Mutations in a nanobody directed at Costars family protein ABRACL

Target, ABRACL: MNVEHEISLLVEEIRRLGTKNADGQVSVKFGVLFADEKCANLFEALVGTLKAAKRRKIVTYQGELLLQGVHDNVDIVLLQD

Starting binder, a 121-residue nanobody (VHH): QVQLVETGGGLVQPGGSLRLSCTASGFTSDNYLENWVRQAPGKGLEWLSSIFLKNGEITYADSVKGRFTISRDNAKNTLYLQMNSLQPDDTAVYFCARYPYVGGGIGRGYWGQGTQVTVSS

Here is the predicted structure of the unmutated complex.
Amino acid sequence: MNVEHEISLLVEEIRRLGTKNADGQVSVKFGVLFADEKCANLFEALVGTLKAAKRRKIVTYQGELLLQGVHDNVDIVLLQD
Amino acid sequence: QVQLVETGGGLVQPGGSLRLSCTASGFTSDNYLENWVRQAPGKGLEWLSSIFLKNGEITYADSVKGRFTISRDNAKNTLYLQMNSLQPDDTAVYFCARYPYVGGGIGRGYWGQGTQVTVSS
Repeated sequence: MNVEHEISLLVEEIRRLGTKNADGQVSVKFGVLFADEKCANLFEALVGTLKAAKRRKIVTYQGELLLQGVHDNVDIVLLQD
Repeated sequence: QVQLVETGGGLVQPGGSLRLSCTASGFTSDNYLENWVRQAPGKGLEWLSSIFLKNGEITYADSVKGRFTISRDNAKNTLYLQMNSLQPDDTAVYFCARYPYVGGGIGRGYWGQGTQVTVSS
């Protein structure tokens, strides 16, 4: 599965699991993505897919490091929604 | 089986120093990110510092930069955290944690039991 296809799947899962804020932006907590059974089956390396999406400006999140358990409350924000 | 054991916690006065140790066993690769993380009373987990075993690259949280130093003794498979200029706000349980790199990303972590650090006069 190529990186562009993985990112397209990631966007779909962020929309499924996330919520809209007052500005219409969709976001989801990192811990919610990591814990989700469907995401666990879709992504071999979710953090790698998130980093690739951030580099392409498809998502944004604060910090450079996403550690399960530690950064569960970091918001993953969908850009270009 | 894999195991991480933290030692070196204790009671120290403000301005004091401590060195924490974390000894790893049962791990068979160097494709891990080793981390220090703490949890203050009533607070969530706070990442402090990382070292990547494979290449030795080190990073710090801004909150501890300049006061805390991560280091490693490869022969003893032991991770260290030197903590200087300790203040009451540094009171917490300190954990070491290893996170494997999997397919270009970071997987689920392995954690020690933690060691208590108390900074009080």

The site centred on a target loop spanning Leu65 to His71. Binder framework residues Val37, Leu45 and Trp111 gathered around target Val70, while binder Leu33 and Trp47 lay against target Leu65. In the binder's CDR3, Ile106 met target Leu67, Arg108 met target Gln68, and Tyr99 touched both and hydrogen-bonded to the Gln68 backbone.

All structures and effects on binding came from computation, not experiment. Numbering is sequential along each chain and follows no antibody scheme. Residues belong to the binder unless assigned to the target.

(1) The p.Leu33Phe/p.Gly105Ser mutant was predicted to bind less strongly than the running best, then the starting design. Leu33 had rested on target Leu65, and Gly105 had grazed target Ala45, Val47 and Gly48. Added bulk may have crowded either spot, but the mutant could not be placed reliably enough to tell.

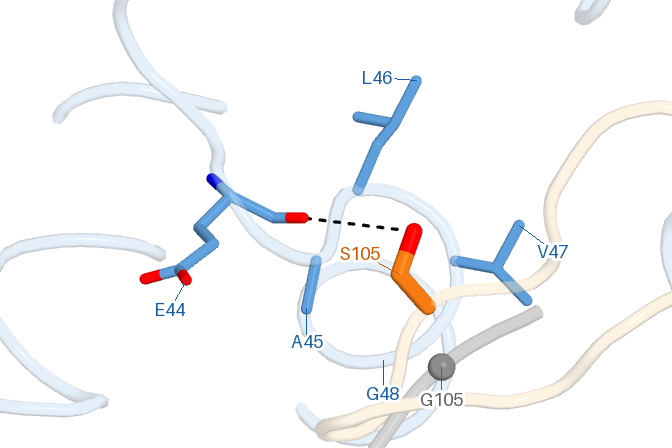
Binder p.Gly105Ser near target Glu44 to Gly48, with the old residue in gray, the new side chain in orange and target residues in blue. Dashes in these pictures mark polar contacts in a single prediction; the description keeps to bonds found in a majority of the models.

(2) In the modelled complex, p.Tyr99Asn with p.Gly107Phe was an affinity-reducing change. No dependable binding geometry emerged. Asparagine probably could not match the reach of Tyr99 across target Leu67 and Gln68, and phenylalanine added a ring where Gly107 had only brushed target Phe34.

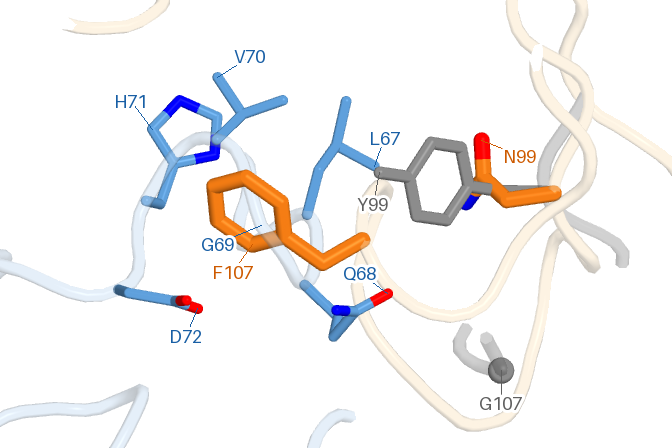
Binder p.Tyr99Asn and p.Gly107Phe, laid onto the earlier design's pose, with target Leu67 to Asp72.

(3) With p.Asn35His and p.Tyr99Phe, binding was expected to decrease relative to the running best. Phenylalanine kept the ring but lacked the hydroxyl, the likely partner of the target Gln68 backbone. Histidine enlarged a residue at the edge of target Leu65 and Leu67. The new contacts were uncertain.

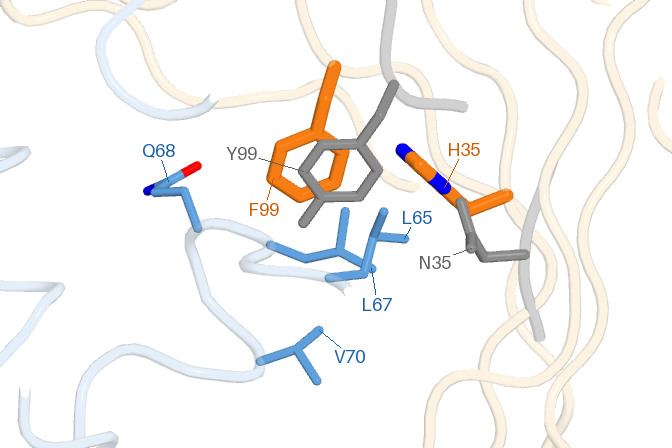
Binder p.Asn35His and p.Tyr99Phe with target Leu65, Leu67, Gln68 and Val70.

(4) The p.Tyr99Thr/p.Gly103Ala mutant seemed, by computation, to bind less strongly than the running best. Its placement was unresolved. Threonine was presumably too short to cover target Leu67 and Gln68, although losing a flexible glycine beside target Ala45 could also have mattered.

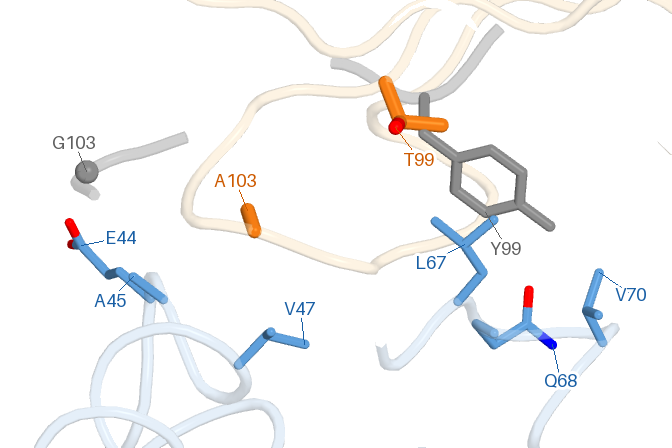
Binder p.Tyr99Thr and p.Gly103Ala with target Ala45, Leu67, Gln68 and their neighbours.

(5) Together, p.Leu33Trp and p.Gly103Val reduced predicted affinity. A broad indole replaced the leucine on target Leu65, and a branched side chain appeared where glycine had skimmed target Ala45. Crowding was plausible, but there was no trustworthy model of the complex to confirm it.

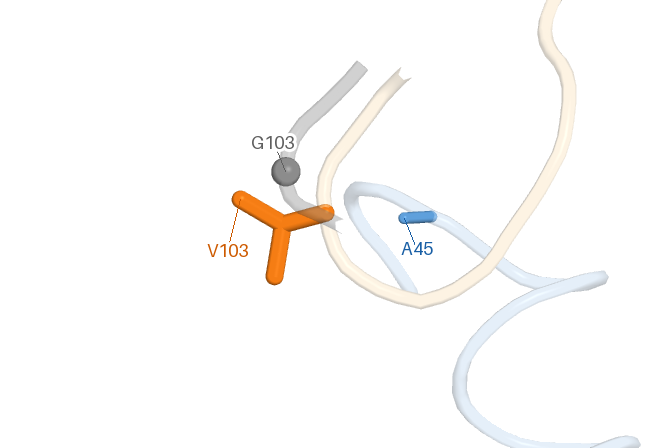
Binder p.Gly103Val, laid onto the earlier design's pose, with target Ala45.

(6) With p.Lys54Ser and p.Ile106Pro, binding was expected to increase greatly, and this mutant became the running best. Position 54, in CDR2, made no lasting target contact before or after. Ile106 had leaned on target Leu67, whereas Pro106 also reached target Val47, bridging hydrophobic residues of the loop and a helix. Hydrogen bonds appeared from Tyr101 and the Gly104 backbone to target Lys51, and from the Gly109 backbone to target Gln68, while Arg108 now lay on target Phe34. A more compact residue at 106 may have let CDR3 settle against the helix, although neither mutation was tested alone.

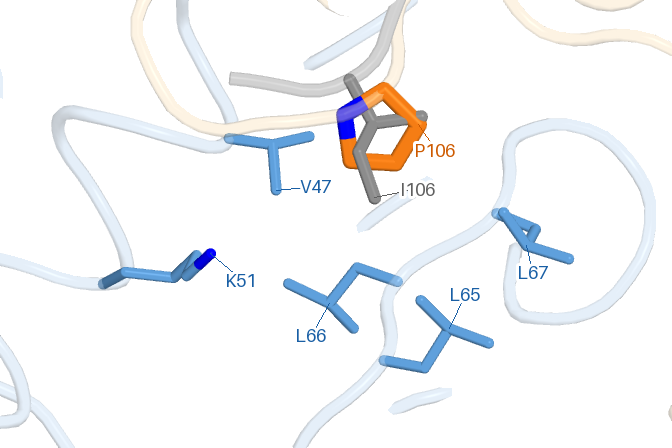
Binder p.Ile106Pro with target Val47, Lys51 and Leu65 to Leu67.

(7) The p.Pro106Tyr/p.Arg108Ile mutant was predicted to bind far less strongly than the running best. Tyr106 kept target Leu67 but exchanged target Val47 for Leu65, and residue 108 moved from target Phe34 to Gln68. Leu33 returned to target Leu65, while the bonds from Tyr101 to target Lys51 and from Gly109 to target Gln68 disappeared. The interface appeared to have slipped partway back to its starting arrangement.

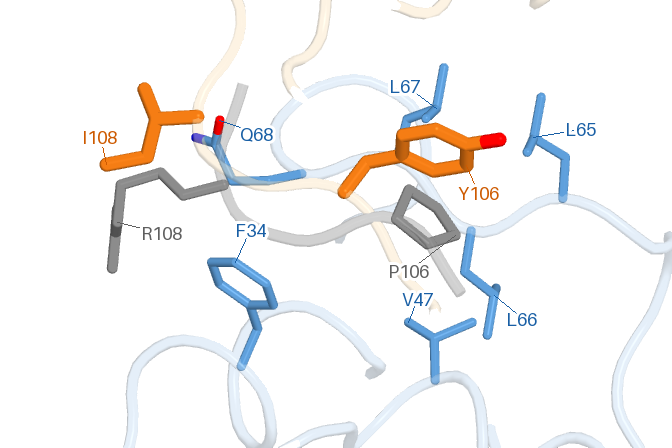
Binder p.Pro106Tyr and p.Arg108Ile with target Phe34, Val47 and Leu65 to Gln68.

(8) For the computed complex, p.Gly105Val with p.Arg108His was a strongly affinity-reducing change. The mutant found no well-defined position on the target. Valine may have been too bulky where Gly105 had skirted target Val47 and Gly48, and histidine may have failed to reproduce the arginine's contact with target Phe34.

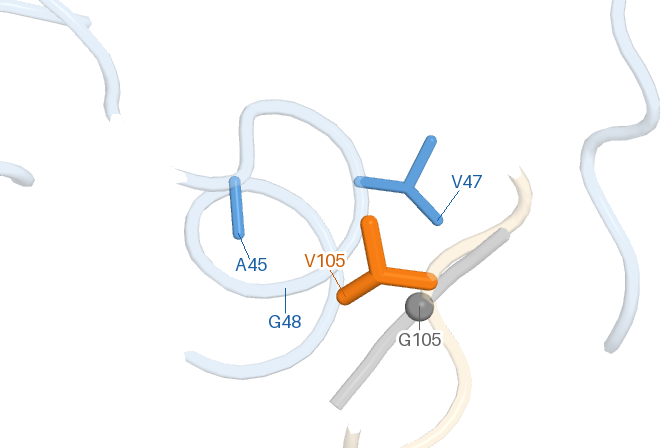
Binder p.Gly105Val with target Ala45, Val47 and Gly48.

(9) Once p.Gly105Thr and p.Pro106Phe were introduced, binding was expected to fall far below that of the running best. Thr105 made firmer contacts than glycine, touching target Ala45 and Val47 and bonding to the latter's backbone. Phe106 left target Val47 and, together with Leu33, lay on target Leu65 and Leu67. However, both hydrogen bonds to target Lys51 were lost, as was Leu45's contact with target Val70, suggesting that local gains had displaced the wider interface.

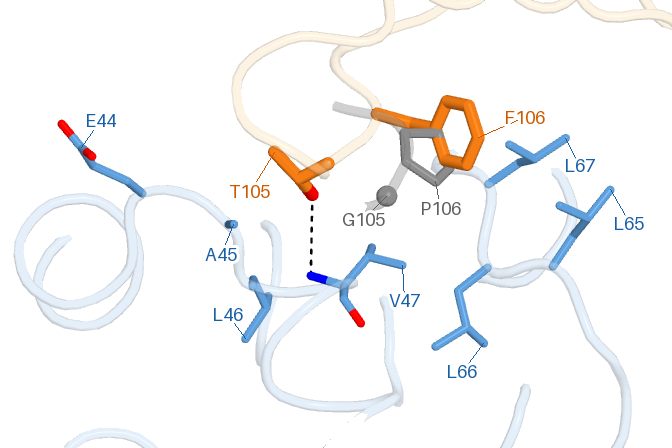
Binder p.Gly105Thr and p.Pro106Phe with target Glu44 to Val47 and Leu65 to Leu67.

(10) As modelled, the p.Tyr99Phe/p.Gly107Thr mutant bound less strongly than the running best. Phe99 still covered target Leu67 and Gln68 but, lacking a hydroxyl, made no bond to the Gln68 backbone. Gly109 also lost its bond to that target residue. Thr107 stayed peripheral, near target Phe34 and Glu44. Ring packing alone apparently did not replace the polar contacts.

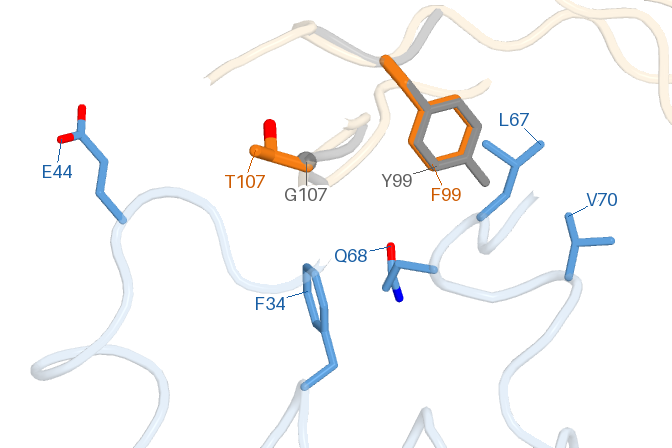
Binder p.Tyr99Phe and p.Gly107Thr with target Phe34, Glu44, Leu67, Gln68 and Val70.

(11) The pairing of p.Val102Leu and p.Gly105Glu sharply reduced predicted affinity. Residue 102 lost its faint contact with target Glu44 and Ala45. Glu105 pressed against target Ala45 and Val47 and hydrogen-bonded to the target backbone at Leu46, Val47 and Gly48, as suits a carboxylate facing backbone amides. These gains seemingly could not offset the loss of both bonds to target Lys51 and of Leu45's contact with target Val70.

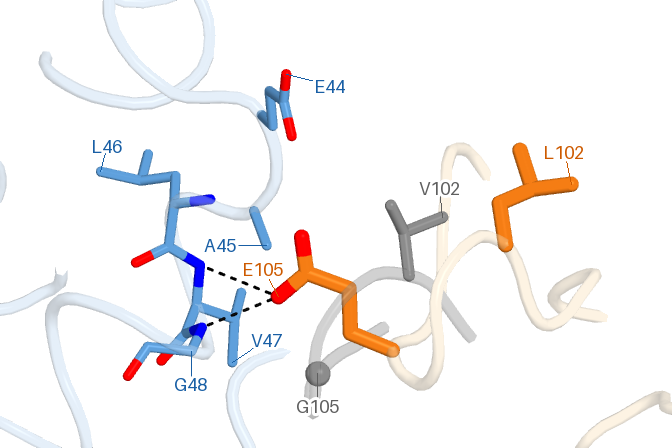
Binder p.Val102Leu and p.Gly105Glu with target Glu44 to Gly48.

(12) The p.Gly105His/p.Arg108His mutant was computed to bind much less strongly than the running best. His105 sat on target Val47 and Gly48, which glycine had only grazed, and residue 108 shifted from target Phe34 to Gln68. Both bonds to target Lys51 vanished, perhaps because the ring at 105 propped CDR3 away from the helix.

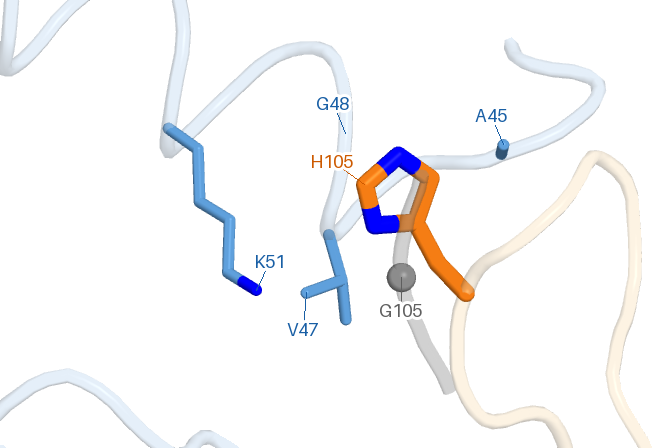
Binder p.Gly105His with target Ala45, Val47, Gly48 and Lys51.

(13) In the modelled complex, p.Pro100Arg with p.Pro106Thr was roughly affinity-neutral, and neither mutation was carried forward. Position 100 had no persistent target contact in either form. Thr106 kept target Leu67 and traded contact with target Val47 for a hydrogen bond to the target Leu66 backbone. This suggested that compactness at 106 mattered more than the proline ring itself.

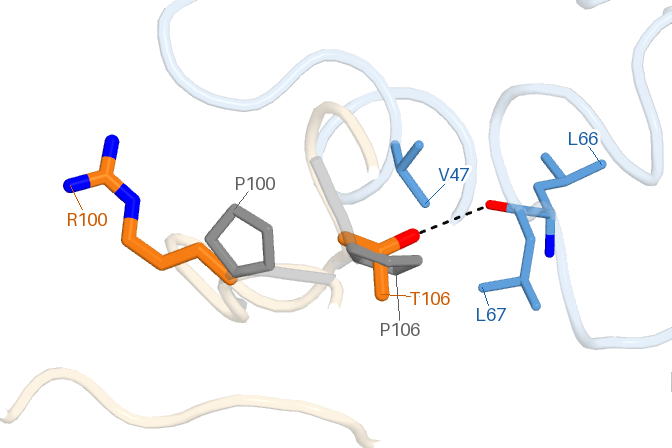
Binder p.Pro100Arg and p.Pro106Thr with target Val47, Leu66 and Leu67.

(14) With p.Arg108Leu and p.Gly109Ser, binding was expected to decrease steeply relative to the running best. Arg108 had lain on target Phe34, and the Gly109 backbone had bonded to target Gln68. Those contacts may have required arginine's length and glycine's freedom, but the mutant's placement was too uncertain to show this.

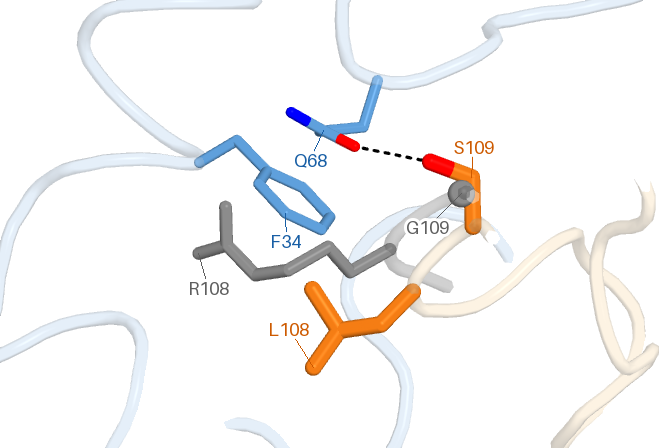
Binder p.Arg108Leu and p.Gly109Ser with target Phe34 and Gln68.

(15) The p.Val102Asn/p.Gly107Ser mutant was predicted to bind far less strongly than the running best. Both positions remained marginal, with Asn102 near target Ala45 and Gly48, and Ser107 near target Phe34. Yet both bonds to target Lys51 and Gly109's bond to target Gln68 were lost, and Leu33 returned to target Leu65. The effect was probably indirect, acting through the shape of CDR3.

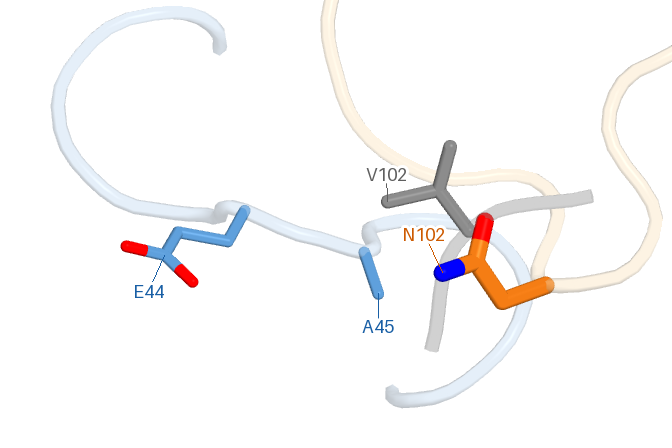
Binder p.Val102Asn with target Glu44 and Ala45.

(16) For the computed complex, p.Phe52Leu with p.Leu53Ser was an affinity-enhancing change, and this mutant became the running best. Neither CDR2 position engaged the target steadily before or after, so the contacts did not explain the gain. Trimming hydrophobic bulk may have helped neighbouring loops settle.

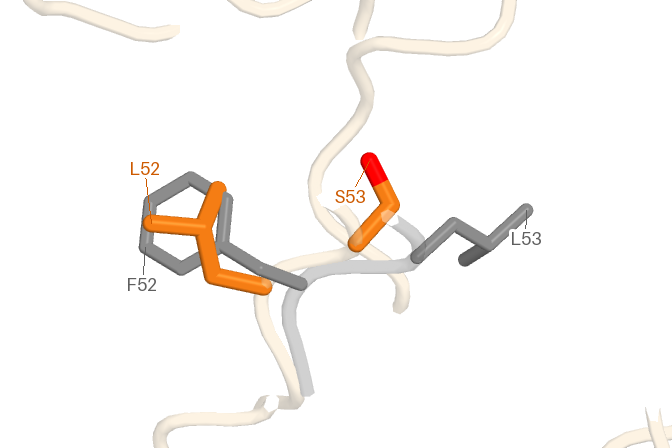
Binder p.Phe52Leu and p.Leu53Ser, with no target residue close enough to be drawn.

(17) Once p.Tyr99Arg and p.Arg108Gln were introduced, binding was expected to drop far below that of the running best. No reliable arrangement was obtained. A flexible, charged side chain was probably a poor substitute for the ring on target Leu67 and Gln68, and glutamine shortened the residue that had reached target Phe34.

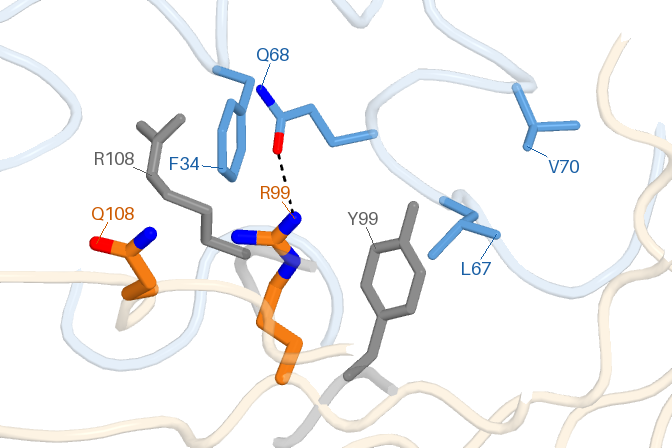
Binder p.Tyr99Arg and p.Arg108Gln with target Phe34, Leu67, Gln68 and Val70.

(18) The p.Gly104Tyr/p.Gly105Asp mutant seemed, by computation, to bind much less strongly than the running best. Asp105, like glutamate before it, lay on target Ala45 and Val47 and bonded to the target backbone from Leu46 to Gly48. Tyr104 gave up glycine's backbone bond to target Lys51 without finding another partner, and Tyr101 lost its bond too. Leu45 parted from target Val70 and Trp47 from target Leu67, suggesting that the disturbance had spread to the framework contacts.

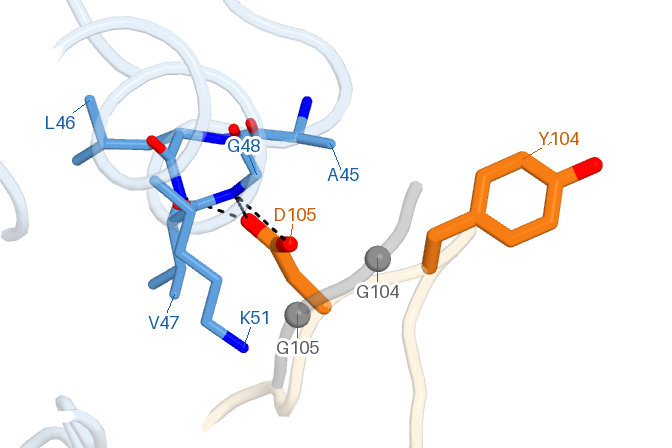
Binder p.Gly104Tyr and p.Gly105Asp with target Ala45 to Gly48 and Lys51.

(19) Together, p.Leu33Tyr and p.Asn35Met greatly reduced predicted affinity. Tyr33 lost leucine's light contact with target Leu65 and Leu67, while Met35 rested on target Leu67 as asparagine had. Val102 closed onto target Ala45, but Tyr101 no longer bonded to target Lys51. The larger CDR1 side chains may have nudged CDR3 out of position.

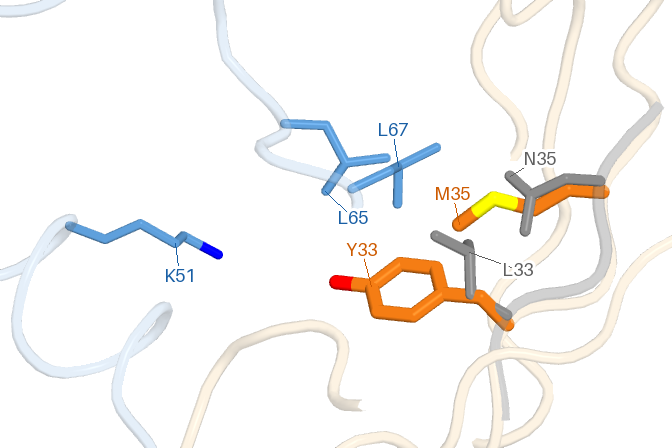
Binder p.Leu33Tyr and p.Asn35Met with target Lys51, Leu65 and Leu67.

The best design overall was mutant 16, carrying p.Phe52Leu, p.Leu53Ser, p.Lys54Ser and p.Ile106Pro. It was predicted to bind far better than the starting design, and its interface was modelled with moderate confidence.

Final binder: QVQLVETGGGLVQPGGSLRLSCTASGFTSDNYLENWVRQAPGKGLEWLSSILSSNGEITYADSVKGRFTISRDNAKNTLYLQMNSLQPDDTAVYFCARYPYVGGGPGRGYWGQGTQVTVSS

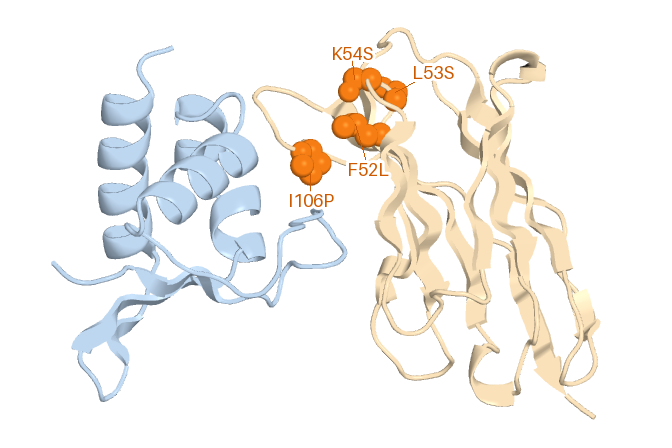
The whole final complex, with the target in pale blue, the binder in pale orange and side chains that differ from the start as orange spheres.

The predictions favoured a binder that held the target loop and the adjacent helices at once. On the loop, hydrophobic Val37, Leu45 and Trp111 surrounded target Val70, Trp47 covered target Leu65 and Leu67, and Asn35 adjoined target Leu67. Position 99 favoured tyrosine, with a ring for packing and a hydroxyl for the target Gln68 backbone. Position 106 favoured a compact residue, either proline bridging target Val47 and Leu67 or possibly threonine, and position 108 favoured arginine against target Phe34. The Gly109 backbone bonded to target Gln68, while Tyr101 and the Gly104 backbone held target Lys51. Every mutant seen to lose the Tyr101 bond fared far worse. Smaller residues at 52 to 54 accompanied both gains, without steady target contact.

Because mutations came in pairs, individual preferences remained inferences. With that limit, the predictions favoured keeping the CDR3 glycines at 103, 104, 105, 107 and 109, and avoiding aromatic residues at 33 and 106, larger residues at 35, and replacements of Tyr99, Val102 or Arg108. They particularly disfavoured side chains at 105, whose added local contacts repeatedly came with loss of the bonds to target Lys51.